Side-chain changes in an antibody Fv against a small secreted protein from Pezizomycotina

Target: MHFMKITAFLFLTSAAGVLAAPTNAIIRRGAARTFAELSISSGTAGNAEAEAKAVFPTPSDLASVSSDDLDTLKTERETAEDAETDGFNPAIDDATDDATKTALQNGKIKNKVLKLTGEVLALKIAQAQGDENADKIAEEQEKLDTNIQLDKEAAGQESQTVDFDGN

Starting Fv, numbered sequentially along each chain: VH: QVQLVESGAEVKKPGSSVKVSCKASGGSIKKYPFSWVRQAPGQGPEWMGGIIPLIDFTKYAPKFQGRVTITADDFAGTVYMELSSLRSEDTAMYYCAKGLSSKHRYALDVWGKGTTVTVSS VL: QSVLTQPPSVSAAPGQKVTISCSGSSSNIGKFGVSWYQQLPGTAPKLLIYDNNKRPSGIPDRFSGSKSGTSATLGITGLQTGDEADYYCGTRDSRFPNVYVFGGGTKLTVL

A model of the two together, with the target as the first chain:
């Protein structure tokens, strides 16, 4: 009842000749990215902090972020959270060999860095716009830093994503 | 300084489960990593698994994967270890231990006194 | 079962120095910090050394640690009869991320 269609995103992925410079906006209005577009979990562990910041770059003026852009950021963070509970956790539980389970766990840690980067950014935007929540920001930042450390410790290992469609 | 106290000694039948608690004194356990380590009579210590409660992160040694569950209750200040499908070779002293920090989580600087689990028919 | 190899026993007289070795591989000691534990009879292990050569608060400086390549060494000087114990090295292993392993142990006799 409240889910966006994904069809418009597939159109963007066929982007031959549409590689014009993106806007400086983090998130396009009305077109929240799918998990497949957001995910940093495929490839190699060890660089999740930088990869997550590329997905959720910090705007130059937090106070000027529109409510629609903030809502899109929150939606994308929720997509990453849902991918943990409905994608990564079941896939890790179902994996039968240690190498696959390790790669999925590495992917889950990278996904937590992604989710928490988006959440800390959303909290900082809200704070710049008058919402006082310094204690919450500090708590989420500590969780983020711990997951970044776990990702760095796994540097060079295989990391896997999951097929997740958060309609 | 944190002090750790495990629950009392237990005698169990093969095939059953045991759940050991580890009460931490003083404040929140959220920030500290914890490990469970066992030691069979006459043998060296054996790491079973660990938890970082702040981020709900657990890891288990491959030998125990599928039989062990480690959880934490920050409100109760308590870490738990449950071992299922018990066998006679699970007879051991079971320790909870705290790591120095998330970075040095396996440098186990505070140990409980341990609790004995005996599996016999 | 132990991927970290220690001599089963060492001995020395009071006041002397002893070293205890721990041999591993590039997947463990070669990549990660080594800890050392003392276990007195009937007690829990006690952390002596972490991150190769660091002492936690309360550990006297006659206990020292070092690492070279895939081997680690615990040094104990000024041996006391109270140092008679089992000693274990421990570290991570990259073949099993976030998993910890202990050495087989070394019994120190002070005679």
């Amino acid at each position: 009842m409240h889910f966006m269609k994904i069809t418009a995103f597939l159109f963007l992925t066929s982007a031959a000749g549409v590689l014009a410079a993106p806007t400086n906006a983090i998130i396009r209005r009305g077109a929240a990215r799918t998990f497949a577009e957001l995910s940093i979990s495929s490839g190699t562990a060890g660089n999740a902090e930088a990869e997550a910041k590329a997905v959720f770059p910090t705007p130059s003026d937090l106070a000027s972020v529109s409510s629609d852009d903030l809502d899109t950021l929150k939606t994308e963070r929720e997509t990453a959270e849902d991918a943990e509970t409905d994608g990564f956790n079941p896939a890790i539980d179902d994996a039968t060999d240690d190498a696959t389970k390790t790669a999925l766990q590495n992917g889950k840690i990278k996904n937590k860095v992604l989710k928490l980067t988006g959440e800390v950014l959303a909290l900082k935007i809200a704070q710049a716009q008058g919402d006082e929540n310094a204690d919450k920001i500090a708590e989420e930042q500590e969780k983020l830093d711990t997951n970044i450390q776990l990702d760095k410790e796994a540097a060079g290992q295989e990391s896997q994503t999951v097929d997740f469609d958060g309609n | 300084q944190v002090q750790l106290v495990e629950s009392g000694a237990e005698v169990k039948k093969p095939g059953s489960s045991v759940k050991v608690s580890c009460k931490a004194s003083g404040g929140s356990i959220k920030k500290y990593p914890f490990s469970w380590v066992r030691q069979a009579p006459g043998q060296g210590p054996e790491w079973m698994g660990g938890i970082i409660p702040l981020i709900d992160f657990t890891k288990y040694a491959p030998k125990f994967q599928g039989r062990v569950t480690i959880t934490a209750d920050d409100f109760a200040g308590t870490v738990y270890m449950e071992l299922s499908s018990l066998r006679s070779e699970d007879t051991a002293m079971y320790y909870c231990a705290k790591g120095l920090s998330s970075k040095h989580r396996y440098a186990l600087d505070v140990w409980g006194k341990g609790t004995t689990v005996t599996v016999s028919s | 079962q132990s991927v970290l190899t220690q001599p089963p026993s060492v001995s020395a007289a009071p006041g002397q120095k002893v070293t205890i070795s721990c041999s591993g591989s590039s997947s463990n000691i070669g990549k990660f910090g080594v800890s050392w534990y003392q276990q007195l009879p009937g007690t829990a292990p006690k952390l002596l050394i972490y991150d190769n050569n660091k002492r936690p608060s309360g550990i006297p400086d006659r206990f020292s640690g070092s690492k070279s390549g895939t081997s680690a060494t615990l040094g104990i000087t000024g041996l006391q009869t109270g140092d008679e114990a089992d000693y274990y090295c421990g570290t991570r292993d990259s073949r099993f991320p976030n998993v910890y392993v202990f050495g087989g142990g070394t019994k120190l006799t002070v005679l």

All structures and effects were predicted by computation, not measured by experiment.

The first variant put leucine in place of VH Lys103 in CDR-H3, whose contacts were unknown because the starting Fv had no reliable placement. The change was predicted to be strongly affinity-enhancing, and this became the working design. Leu103 packed against the target's Gln149, probably covering that side chain's carbons without burying a charge.

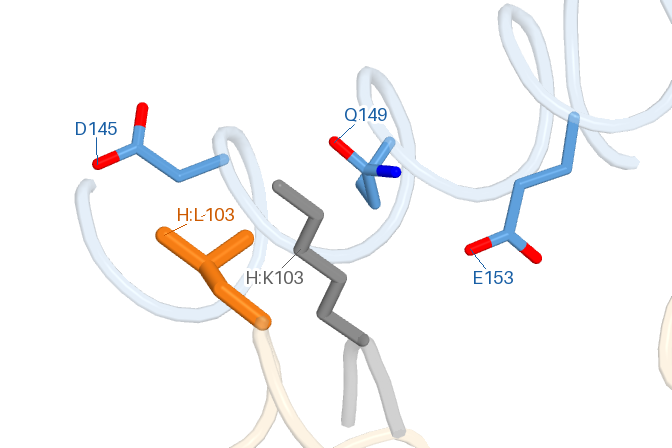
Leucine (orange) in place of VH Lys103 (gray), with target Asp145, Gln149 and Glu153 (blue). The close-ups each come from a single predicted structure, whose polar contacts are dashed; the text follows the consensus of the predictions, so the two can differ.

Next came serine in place of VH Leu54, which lay against target Glu142 and Lys143, and lysine in place of VH Arg105, salt-bridged to Glu153. The variant greatly reduced predicted binding. Ser54 grazed Leu123 and Lys136, while Lys105 paired with Glu78 and Asp82. These different partners suggest that the original site no longer held the Fv.

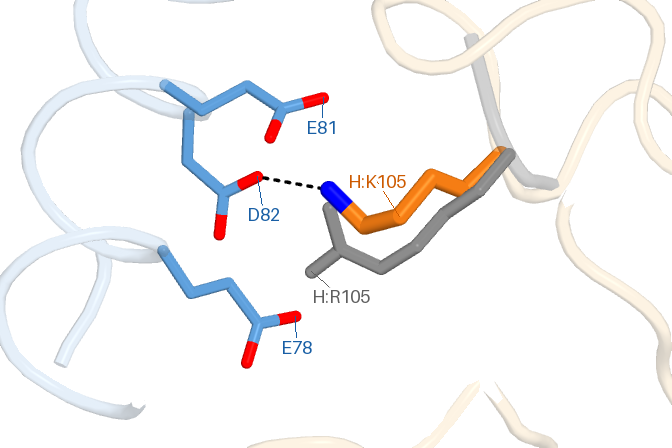
Lysine in place of VH Arg105, with target Glu78, Glu81 and Asp82, the earlier binder overlaid on the new pose.

Arginine was tried in place of VL Lys31, a CDR-L1 residue with no steady target contact. It markedly destabilized the modelled complex. No reliable placement remained, and the contacts do not explain why.

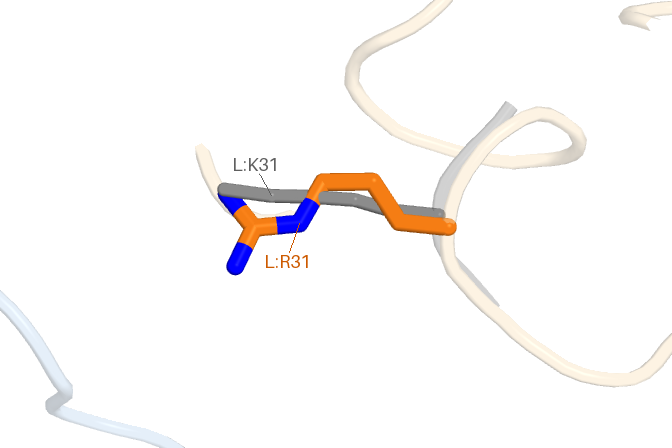
Arginine in place of VL Lys31, with no target residue near enough to draw.

Another variant had tryptophan in place of VH Ile55, methionine in place of VH Arg105 and tyrosine in place of VL Arg92. Ile55 had packed on target Lys143 and Thr146 and made a backbone hydrogen bond to Lys112; both arginines had paired with Glu153. Predicted affinity decreased sharply. The Fv could not be placed with confidence, perhaps through lost charge pairing, tryptophan's bulk, or both.

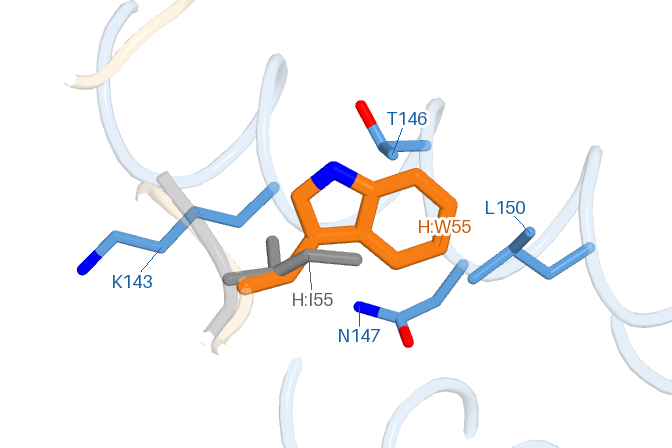
Tryptophan in place of VH Ile55, overlaid on the earlier pose with target Lys143, Thr146, Asn147 and Leu150.

Isoleucine in place of VH Leu54 was combined with leucine in place of VH Ser102 and tyrosine in place of VL Asn98. The old residues had touched, respectively, target Glu142 and Lys143, Thr146, and (faintly) Leu150 and Glu153. The predicted interaction became much stronger, and all three changes entered the working design.

In a shifted pose, Ile54 lay against Lys143 and Leu102 against Glu142 and Thr146. Tyr98 covered Ile109, Leu150 and Glu153 and hydrogen-bonded to the Leu150 backbone. VH Asp56 gained a salt bridge to Lys108 but approached the like-charged Glu84. Broader packing on the target's helices plausibly helped, though no single change could be credited.

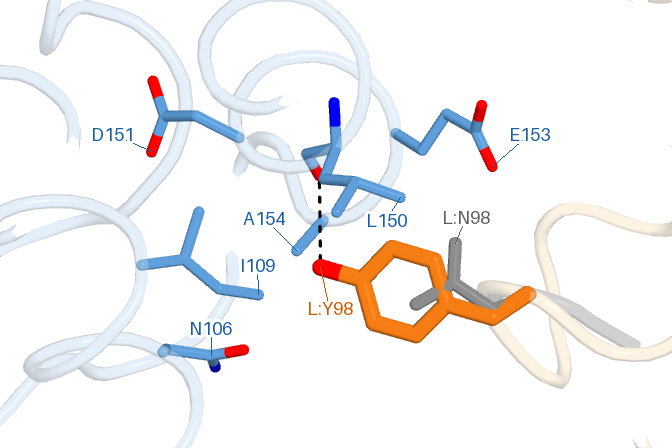
Tyrosine in place of VL Asn98, with target Asn106, Ile109, Leu150 and Glu153.

Arginine in place of VL Lys31, still without a steady contact, was then paired with lysine in place of VL Arg92, salt-bridged to target Glu153. The computed outcome was positive for binding, and both changes were kept.

Lys92 retained the salt bridge, and Arg31 hydrogen-bonded to the backbone of Lys152 and Glu153. VL Phe32 and Ser94 gained contacts with Glu153 and Gln157, respectively. Tyr98 switched its hydrogen bond to Asn106, and the Asp56 salt bridge disappeared. Since Arg31 had fared poorly earlier, its value apparently depended on the surrounding residues.

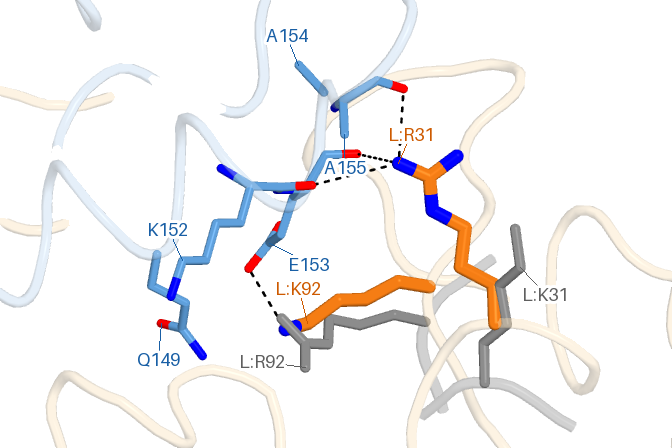
Lysine in place of VL Arg92 and arginine in place of VL Lys31, with target Lys152, Glu153 and Ala154.

Valine was tested in place of VH Phe57, which rested on target Ile109 and Leu150 from CDR-H2. The prediction classed it as strongly affinity-reducing. No dependable pose emerged; valine was probably too short to cover this hydrophobic patch.

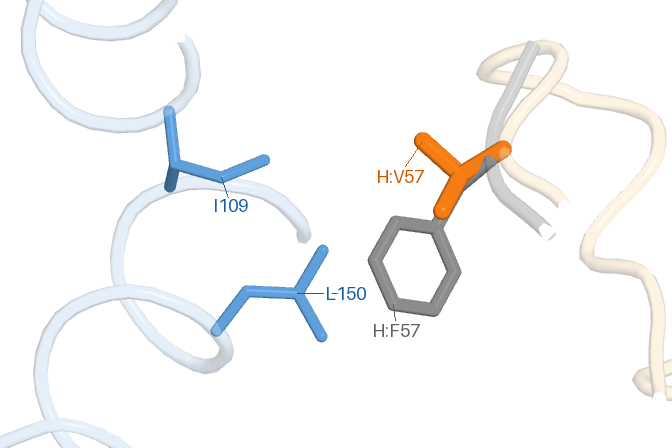
Valine in place of VH Phe57, with target Ile109 and Leu150.

One variant carried isoleucine in place of VH Leu103, leucine in place of VL Phe32 and glutamate in place of VL Ser94. Leu103 had packed on target Gln149 and bonded to it through its backbone, Phe32 had lain against Glu153, and Ser94 had made a backbone hydrogen bond to Gln157. The variant reduced predicted binding. Ile103 and Glu94 only brushed their partners, and Leu32 had no steady contact. Tyr98 regained its bond to the Leu150 backbone, apparently too little to compensate.

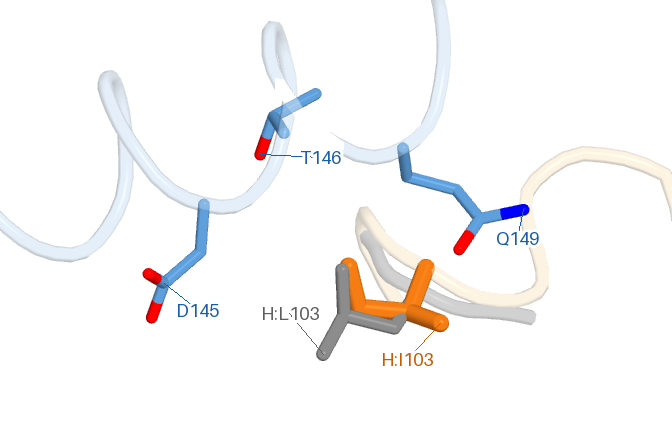
Isoleucine in place of VH Leu103, with target Asp145, Thr146 and Gln149.

Glutamine went in place of VH Ile55, which packed on target Lys143 and Thr146. This considerably destabilized the modelled complex. Yet Gln55 kept that packing and added hydrogen bonds to Lys112, Lys143 and Asn147, and Asp56 also gained bonds, while VH Lys31 lost its salt bridge to Glu142. The contacts do not settle the cause, but new hydrogen bonds may not repay the cost of stripping water from a polar group.

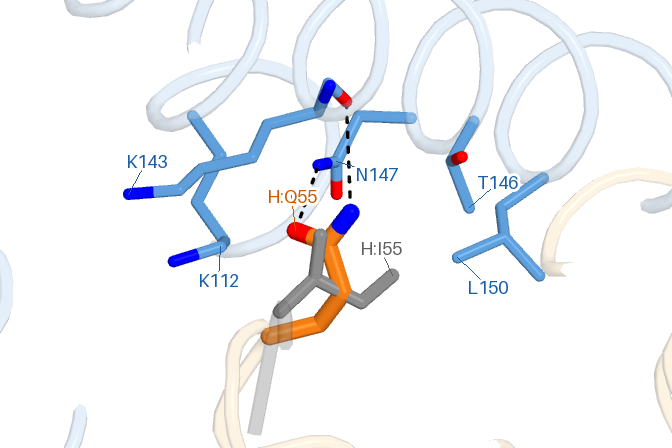
Glutamine in place of VH Ile55, with target Lys112, Lys143, Thr146 and Asn147.

In CDR-L3, isoleucine in place of VL Ser94 accompanied arginine in place of VL Tyr98. Ser94 had bonded to target Gln157, while Tyr98 had bonded to Asn106 and covered Leu150, Glu153 and Ala154. Predicted affinity fell steeply. The pose became uncertain, possibly because a flexible, charged side chain substituted poorly for the ring.

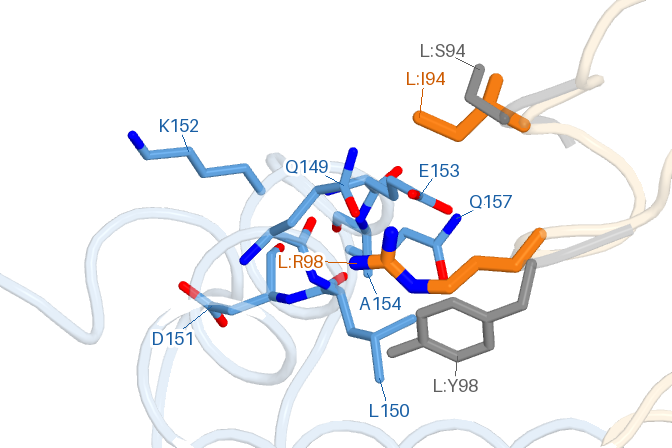
Arginine in place of VL Tyr98 and isoleucine in place of VL Ser94, overlaid on the earlier pose with target Leu150, Glu153 and Gln157.

Asparagine in place of VH Leu102, glutamine in place of VH Leu103 and serine in place of VL Tyr98 altered residues that packed on target Glu142, Gln149 and the Leu150 region, respectively. The predicted interaction was far weaker. The Fv moved elsewhere, with Asn102 grazing Arg77 and Glu81, Gln103 bonding to Glu81 and Thr85, and Ser98 brushing Asn167. Losing so much nonpolar surface probably released the original site.

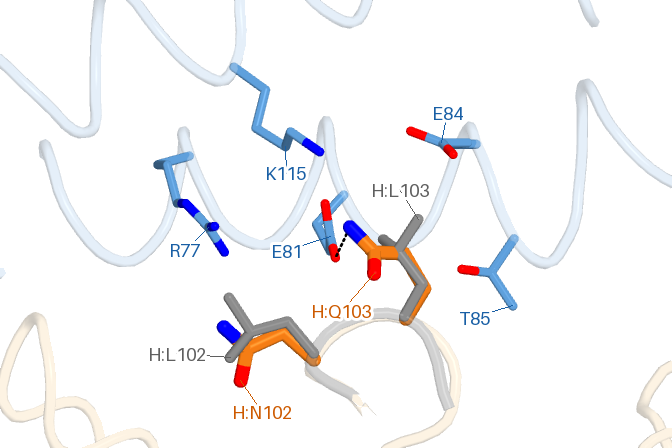
Asparagine and glutamine in place of VH Leu102 and Leu103, with target Arg77, Glu81 and Thr85, the earlier binder overlaid on the new pose.

Glycine in place of VH Phe57 came with threonine in place of VL Ser94 and phenylalanine in place of VL Pro97. The old residues had contacted target Ile109 and Leu150, Gln157, and Ala154 and Gln157, respectively. The computed outcome was strongly negative for binding. No trustworthy placement was found, consistent with a need for the Phe57 ring, although the VL changes may have contributed.

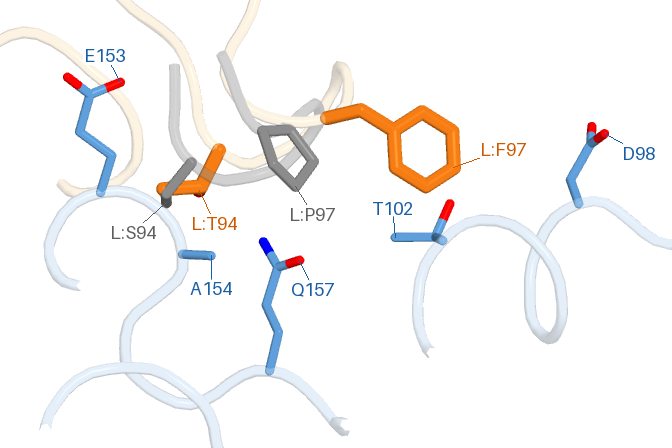
Phenylalanine in place of VL Pro97 and threonine in place of VL Ser94, overlaid on the earlier pose with target Glu153, Ala154 and Gln157.

Glycine was also tried in place of VH Leu102, which lay against target Glu142. It was predicted to be affinity-reducing. Gly102 scarcely reached Thr146, and VH Lys31 lost its salt bridge to Glu142, suggesting that leucine both supplied packing and steadied nearby contacts.

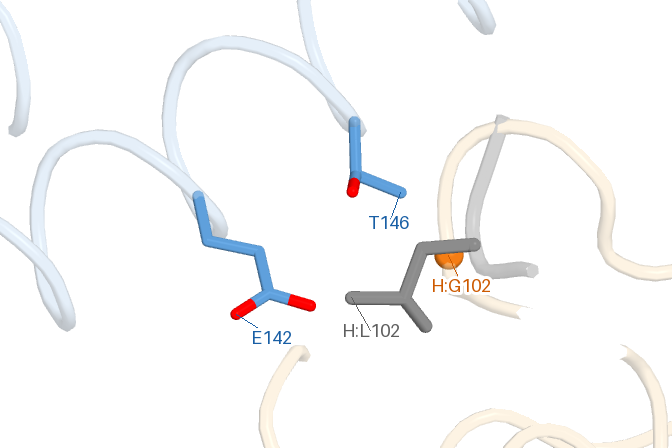
Glycine in place of VH Leu102, with target Glu142 and Thr146.

A further variant had histidine in place of VH Leu103, tyrosine in place of VL Lys92 and leucine in place of VL Ser94, whose target partners had been Gln149, Glu153 and Gln157, respectively. It greatly reduced predicted binding. Leu94 packed on Gln157, but His103 only skimmed Gln149, Tyr92 made no steady contact, and Tyr98 slipped off Glu153. The loosened hold on that glutamate may have contributed.

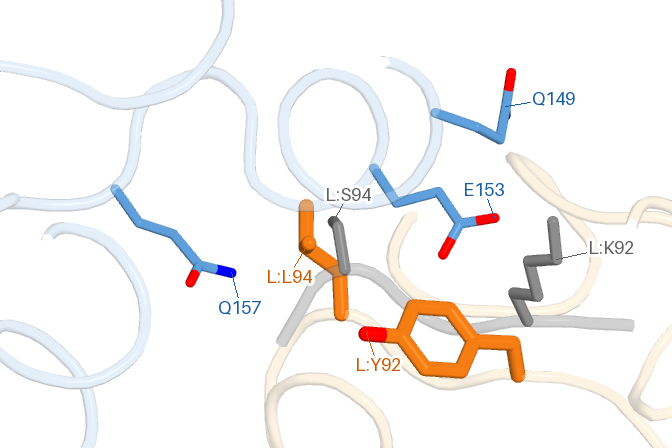
Leucine in place of VL Ser94 and tyrosine in place of VL Lys92, with target Gln149, Glu153 and Gln157.

The best design overall therefore carried VH Ile54, Leu102 and Leu103 with VL Arg31, Lys92 and Tyr98. It had a confidently modelled interface and was predicted to bind far better than the start.

Final Fv: VH: QVQLVESGAEVKKPGSSVKVSCKASGGSIKKYPFSWVRQAPGQGPEWMGGIIPIIDFTKYAPKFQGRVTITADDFAGTVYMELSSLRSEDTAMYYCAKGLSLLHRYALDVWGKGTTVTVSS VL: QSVLTQPPSVSAAPGQKVTISCSGSSSNIGRFGVSWYQQLPGTAPKLLIYDNNKRPSGIPDRFSGSKSGTSATLGITGLQTGDEADYYCGTKDSRFPYVYVFGGGTKLTVL

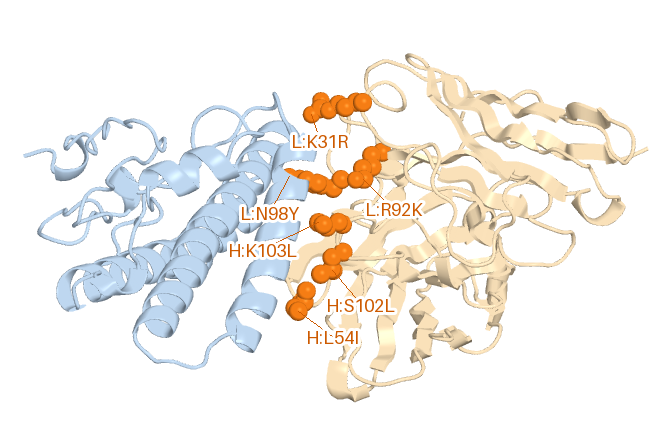
The final complex, with the target pale blue, the binder pale orange and the changed side chains as orange spheres.

Against this target, the predictions favor aliphatic side chains at VH 54, 55, 102 and 103, lying along target Glu142, Lys143, Thr146 and Gln149. They favor aromatic rings at VH 57 and VL 98 over the patch around Leu150. Positive charges at VH 105 and VL 92 suit Glu153, and VH Lys31 pairs with Glu142. At the edge, VL Arg31, Phe32, Ser94 and Pro97 hold the stretch from Lys152 to Gln157.

The clearest things to avoid, from single changes, are shrinking VH Phe57 or Leu102 and making VH Ile55 polar, even when that adds hydrogen bonds. Combined changes also argue, less directly, against removing the charges facing Glu153 or replacing VH Leu103, VL Ser94 or VL Tyr98.